The starting design is an antibody Fv directed at a PqqD family protein from Hoeflea.

Target: MTLDPQSRFKLSDKATFRSVGDNGVILNTATGQIYSCNSTAEAFLRHMDGHRDLGETADAVCGEFDIEREVLLSDLEELLTYLQSEGVLDHIDAEH

Starting design: VH: EVKLEESGGGLVQPGGSMKLSCATSGFTFSDRNMDWVRQSPEKGLEWVAEIKTESDNYATYYAESVKGRFTISRDDSKRRVYLQMNTLRAEDTGIYYCTGRFEFIPGLRYWGQGTLVTVSA VL: DVVMTQTPLSLPVSLGNQASISCRSSQSLLDSYGSNYLHWYLQKPGQSPKLLIYKVSNRASGVPDRFSGSGSGTDFTLKISRVEAEDLGVYFCSQSLQYPYTFGSGTKLEIK

Binder residues are marked VH or VL and numbered sequentially along each chain. VH CDR-H3 lies against the target helix bearing Asp75, Glu78 and Tyr82, while CDR-H1 reaches target Asn38, Thr40 and Asp75. VL meets the target around Gln33, Tyr82 and Glu86. All structures and binding outcomes here are computed, and none is measured.

Trial 1. VH Thr28 touches target Ile67 and hydrogen-bonds to Asp75 through both side chain and backbone. Does Thr28Asn enhance affinity over the starting design?

Prediction: No, affinity is diminished. Asparagine trades these contacts for a hydrogen bond to target Thr40, apparently too little compensation.

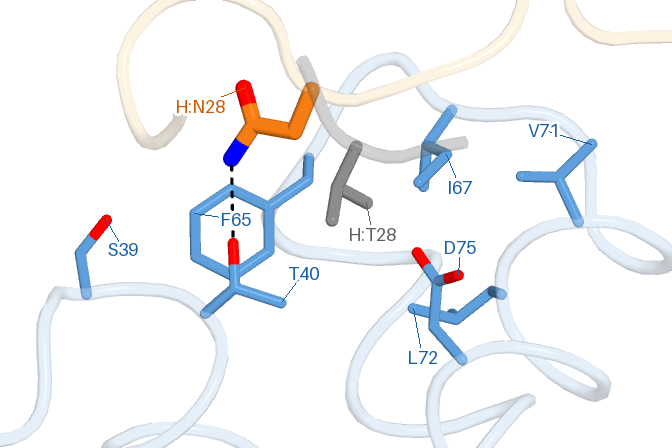
VH Thr28Asn near target Thr40, Ile67 and Asp75, with the old side chain gray, the new one orange and target residues blue. Here and below, any dashes link polar atoms that lie close in one sampled model; only those that persist from model to model count as bonds in the text.

Trial 2. VH Ser55 grazes target Asn23 and Asn38. Does Ser55Thr hold on as well as the working design, still the starting one?

Prediction: Yes, about as well. Threonine makes the same marginal contacts, so its extra methyl seems to matter little.

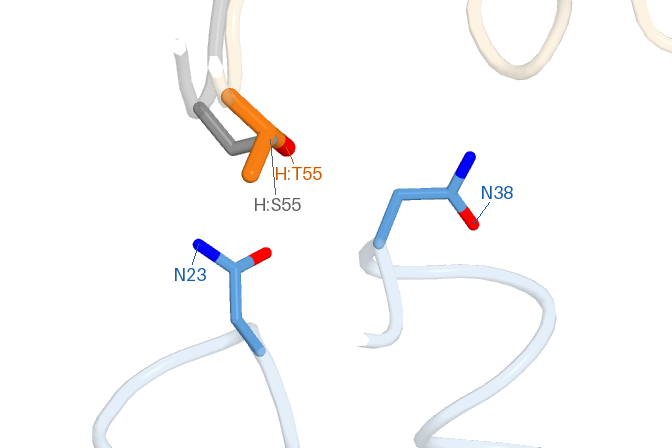
VH Ser55Thr near target Asn23 and Asn38.

Trial 3. VH Arg32 forms salt bridges with target Asp75 and Glu78. Is Arg32Lys a better binder?

Prediction: No, they are on par. Lysine keeps the Asp75 bridge, and VH Tyr110 gains a hydrogen bond to Glu78, perhaps offsetting the lost bridge. Arginine stays.

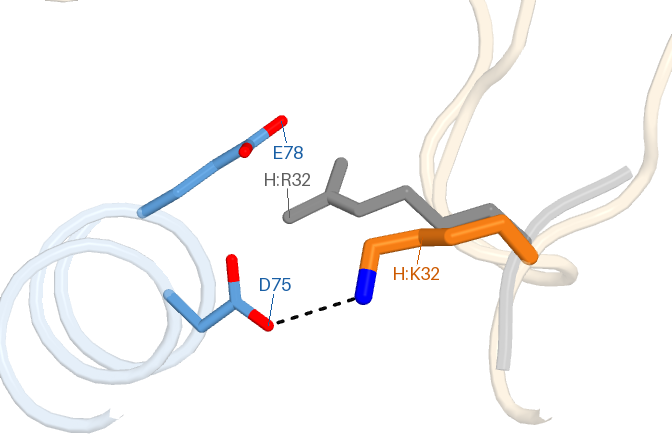
VH Arg32Lys near target Asp75 and Glu78.

Trial 4. VH Thr28 contacts target Ile67 and Asp75. What happens to affinity with Thr28Ser?

Prediction: It holds steady. Serine keeps only the backbone hydrogen bond to Asp75, which asparagine loses, suggesting that this bond matters more than threonine's side-chain contacts. Threonine stays.

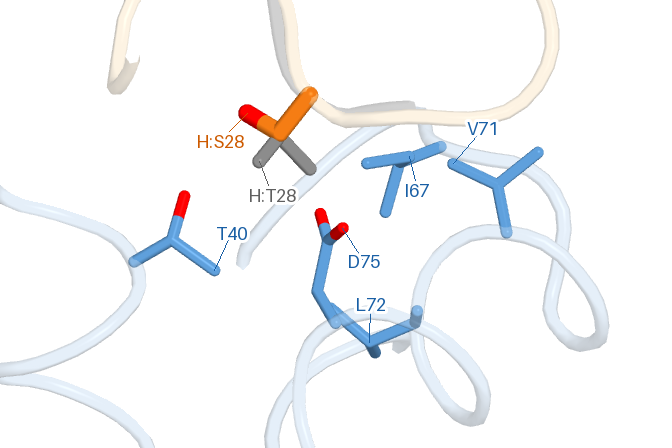
VH Thr28Ser near target Ile67 and Asp75.

Trial 5. VH Ser55 skims target Asn23 and Asn38, VH Arg109 rests against Glu78, and VL Val56 has no steady contact. Does VH Ser55Glu + VH Arg109Ala + VL Val56Ala hurt binding?

Prediction: Yes, severely. No reliable placement emerges. Removing a positive charge and adding a negative one may suit this acidic target poorly, but the changes cannot be judged separately.

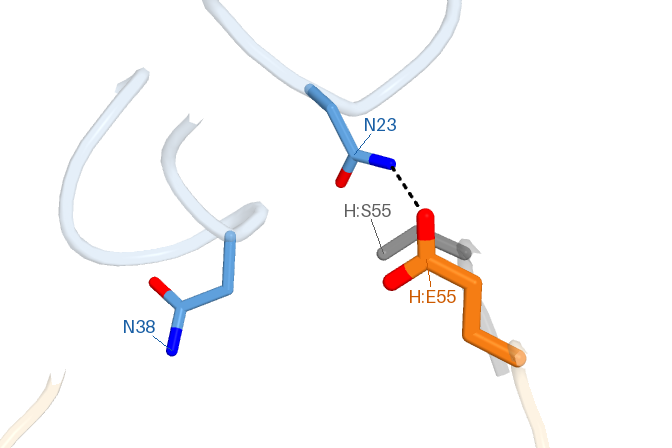
VH Ser55Glu near target Asn23 and Asn38.

Trial 6. VH Ile105 nestles against target Glu78 and Tyr82. Is binding preserved, improved or reduced by Ile105His?

Prediction: Greatly reduced. Histidine keeps only Tyr82, and VH Asp31 loses a hydrogen bond to target Thr40. A flat, polar ring probably fits this helix surface less well than a branched aliphatic side chain.

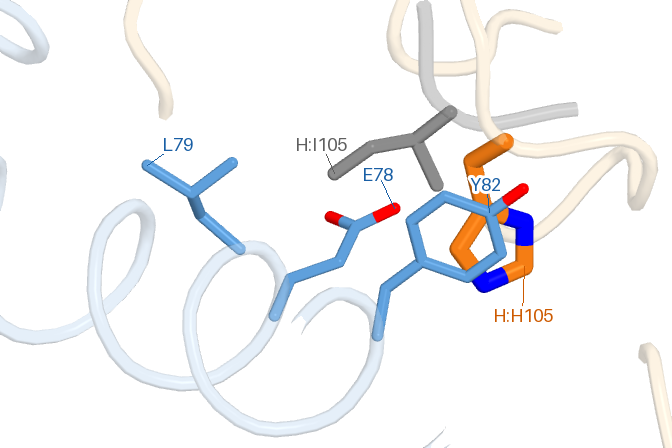
VH Ile105His near target Glu78, Leu79 and Tyr82.

Trial 7. VH Tyr110 brushes target Ser74 and Glu78. Does Tyr110Asp enhance affinity?

Prediction: No, it is sharply diminished. The binder's position becomes uncertain. Aspartate may repel Glu78, or the lost ring may have supported CDR-H3.

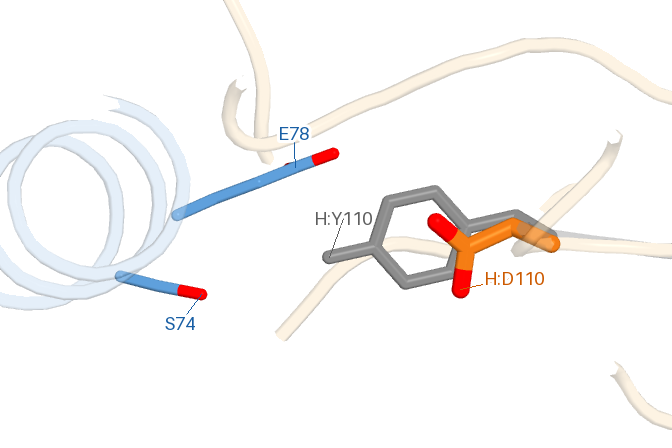
VH Tyr110Asp, laid onto the earlier design's pose, near target Ser74 and Glu78.

Trial 8. VH Ile105 lies against target Glu78 and Tyr82. Does Ile105Phe hold on as well?

Prediction: No, far less well. No dependable binding arrangement appears. Alongside histidine, this suggests that shape matters here and hydrophobicity alone is insufficient.

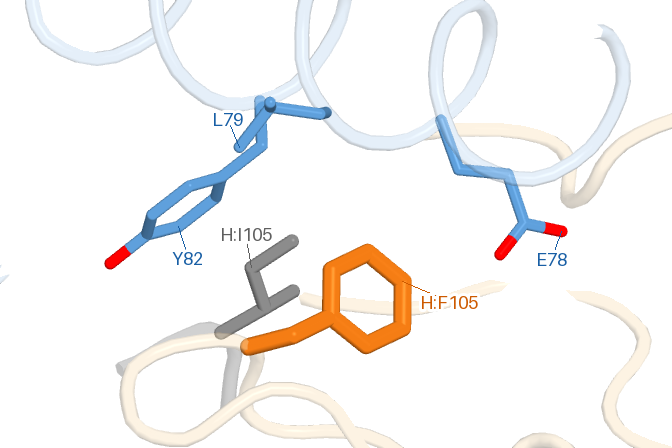
VH Ile105Phe near target Glu78, Leu79 and Tyr82.

Trial 9. VH Phe104 sits among target Ser36, Cys37, Leu79, Tyr82 and Leu83. Is Phe104Trp a better binder?

Prediction: No, a much poorer one. The complex cannot be placed with confidence, plausibly because the larger indole overfills this mostly hydrophobic pocket.

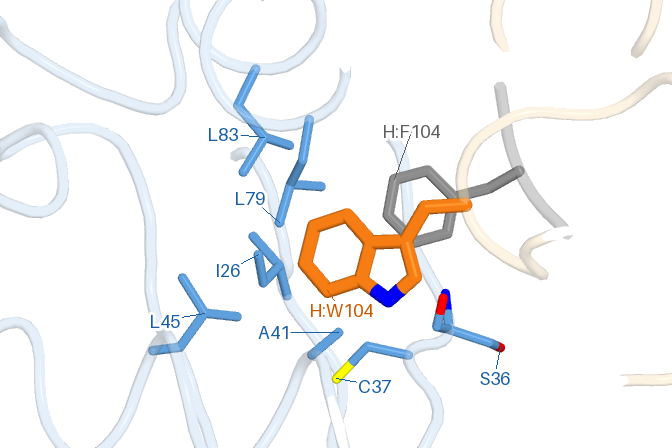
VH Phe104Trp near target Cys37, Leu79 and Leu83.

Trial 10. VH Phe27 grazes target Ile67, Val71 and Asp75; VH Ile105 meets Glu78 and Tyr82; VL Tyr33 covers Thr31, Gly32 and Gln33. What happens to affinity with VH Phe27Tyr + VH Ile105Met + VL Tyr33Asn?

Prediction: It falls steeply. No convincing complex forms. Earlier trials make the loss of Ile105 a suspect, though its share is unknown.

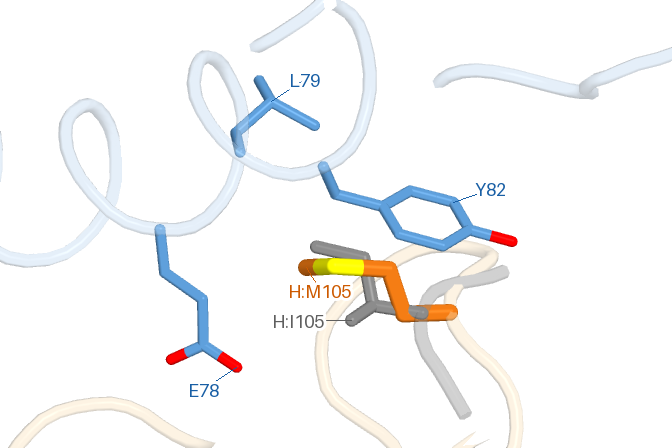
VH Ile105Met near target Glu78, Leu79 and Tyr82.

Trial 11. VL Tyr54, a framework residue, leans on target Tyr82. Does Tyr54Asn hurt binding?

Prediction: No, it helps. Asparagine still touches Tyr82. VL Asn58 now reaches target Ser85, VH Tyr110 hydrogen-bonds to Glu78, and VH Phe104 exchanges Leu83 for Ala41, although VH Ile105 loses Glu78. The smaller side chain may let the binder settle more comfortably. This becomes the working design.

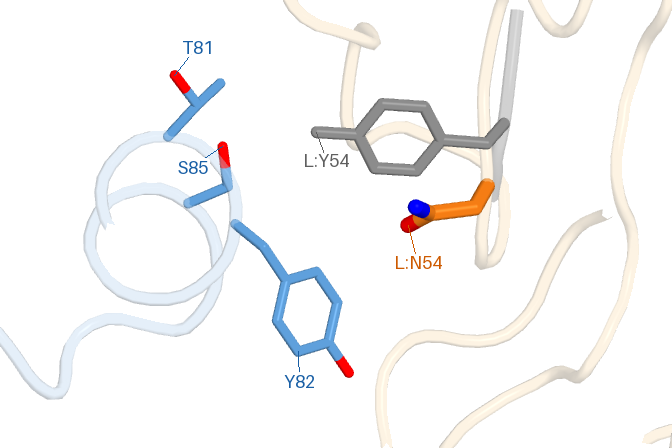
VL Tyr54Asn near target Thr81, Tyr82 and Ser85.

Trial 12. VH Lys52 has no steady contact, VH Phe104 fills the pocket by target Cys37 and Leu79, and VH Ile105 touches Tyr82. Is binding preserved, improved or reduced by VH Lys52Gln + VH Phe104Met + VH Ile105Asn?

Prediction: Greatly reduced. The docking becomes unreliable. Altering both hydrophobic residues at the CDR-H3 tip is a likely cause, though no change is isolated.

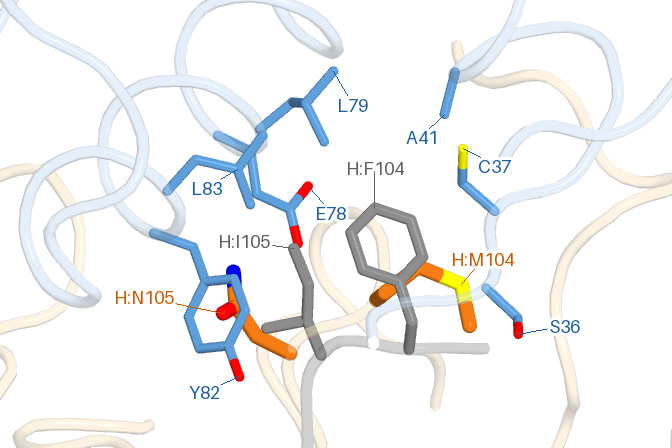
VH Phe104Met + VH Ile105Asn, laid onto the earlier design's pose, near target Cys37, Leu79 and Tyr82.

Trial 13. VH Phe27 skims target Val71 and Asp75, VH Tyr110 hydrogen-bonds to Glu78, and VL Tyr37 brushes Gln33. Does VH Phe27Asn + VH Tyr110Phe + VL Tyr37His enhance affinity?

Prediction: No, it is diminished. VH Asn27 only grazes target Ile67, and the other two lose steady contact. VH Thr28 loses its backbone bond to Asp75, and VH Arg32 its bridge to Glu78. A looser polar network may be responsible.

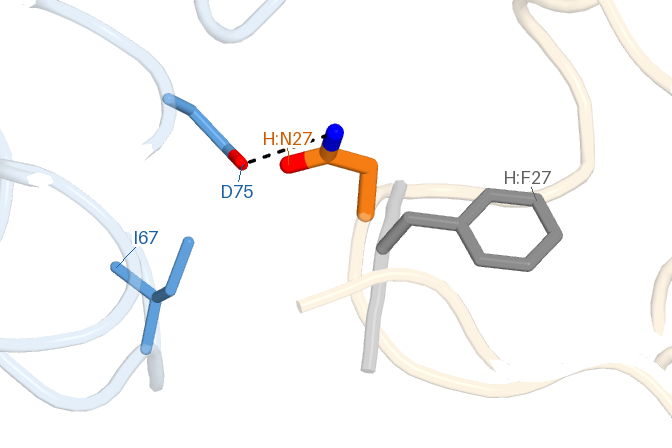
VH Phe27Asn near target Ile67 and Asp75, with the old binder laid onto the new pose.

Trial 14. VH Thr28 hydrogen-bonds to target Asp75, VH Phe102 lies against Asp75 and Glu78, and VL Tyr33 touches Gly32 and Gln33. Does VH Thr28Tyr + VH Phe102Arg + VL Tyr33Thr hold on as well?

Prediction: Yes, and even better. VH Tyr28 leaves Asp75 for target Thr40, Phe65 and Ile67, while VH Arg102 forms a salt bridge with Asp75. VL Thr33 just brushes Gln33, and VH Ile105 gains Glu78 and Leu79. A ring on a hydrophobic patch and a cation beside acids both make chemical sense, but credit belongs to the set. All three carry forward.

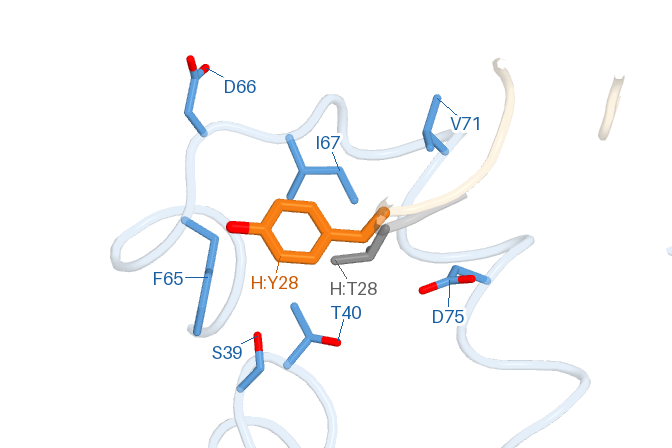
VH Thr28Tyr near target Thr40, Phe65, Ile67 and Asp75.

Trial 15. VH Tyr28 covers target Thr40, Phe65 and Ile67; VH Ser55 now hydrogen-bonds to Asn38; VH Ile105 meets Glu78, Leu79 and Tyr82. Is VH Tyr28Met + VH Ser55Asp + VH Ile105Phe a better binder?

Prediction: No, a far poorer one. No trustworthy placement results. Ile105Phe is very damaging alone in trial 8 and could suffice to explain this.

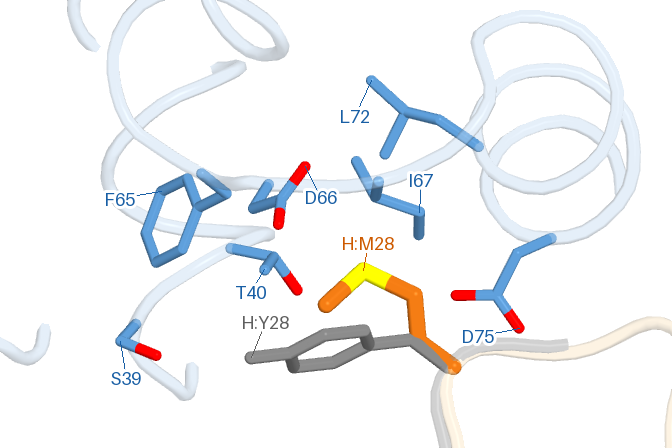
VH Tyr28Met near target Thr40, Phe65 and Ile67.

Trial 16. VH Pro106 rests on target Tyr82. What happens to affinity with Pro106Thr?

Prediction: It falls. Threonine makes no steady contact, VH Phe104 loses target Ala41, and VH Ile105 loses Leu79. Proline probably both contacts the ring and braces the loop.

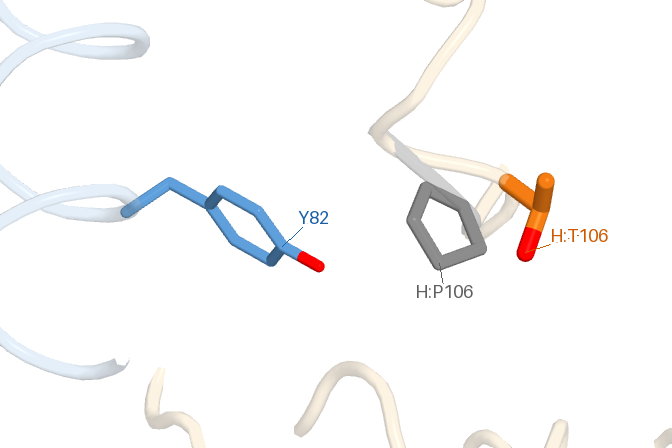
VH Pro106Thr near target Tyr82.

Trial 17. VL Lys55 lies against and hydrogen-bonds to target Tyr82, and forms a salt bridge with Glu86. Does Lys55Val hurt binding?

Prediction: Yes, binding suffers. Valine only skims both, presumably because it lacks lysine's reach and charge.

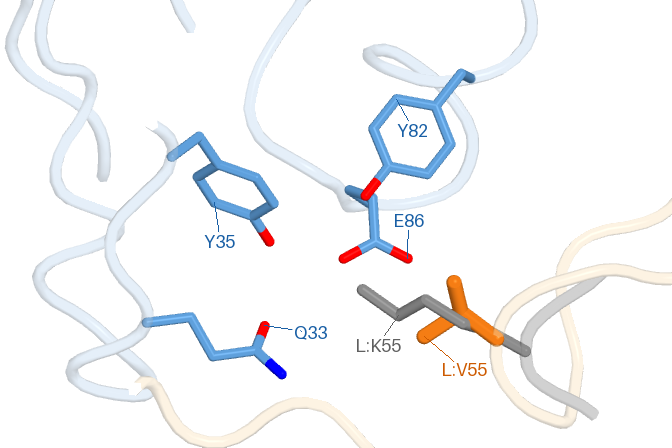
VL Lys55Val near target Tyr82 and Glu86.

The best design overall comes from trial 14 and carries VH Thr28Tyr + VH Phe102Arg + VL Tyr33Thr + VL Tyr54Asn. It is predicted to bind better than the start, with moderate confidence in the modelled interface.

Final design: VH: EVKLEESGGGLVQPGGSMKLSCATSGFYFSDRNMDWVRQSPEKGLEWVAEIKTESDNYATYYAESVKGRFTISRDDSKRRVYLQMNTLRAEDTGIYYCTGRREFIPGLRYWGQGTLVTVSA VL: DVVMTQTPLSLPVSLGNQASISCRSSQSLLDSTGSNYLHWYLQKPGQSPKLLINKVSNRASGVPDRFSGSGSGTDFTLKISRVEAEDLGVYFCSQSLQYPYTFGSGTKLEIK

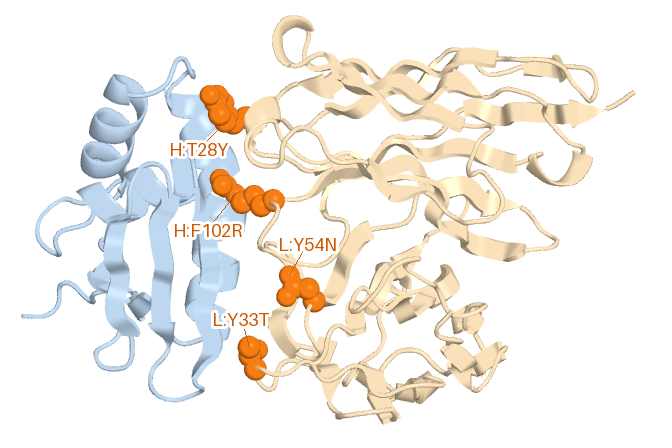
The whole final complex, with the target pale blue, the binder pale orange and side chains that differ from the start as orange spheres.

The predictions favor a closely fitted hydrophobic CDR-H3 tip: VH Phe104 in the pocket by target Cys37, Ala41 and Leu79, with VH Ile105 and Pro106 against Tyr82. Around it, they favor positive side chains facing the target's acids: VH Arg32 (or lysine), Arg102 and Arg109 near Asp75 and Glu78, and VL Lys55 at Glu86. VH Tyr110 adds a hydrogen bond to Glu78.

At the edges, they favor asparagine over tyrosine at VL 54. VH 28 can be a small hydroxyl residue whose backbone bonds to target Asp75 or, with its accompanying changes, a tyrosine covering Phe65 and Ile67. They disfavor tryptophan at VH 104, rings at VH 105, aspartate at VH 110, asparagine at VH 28, and giving up VH Pro106 or VL Lys55.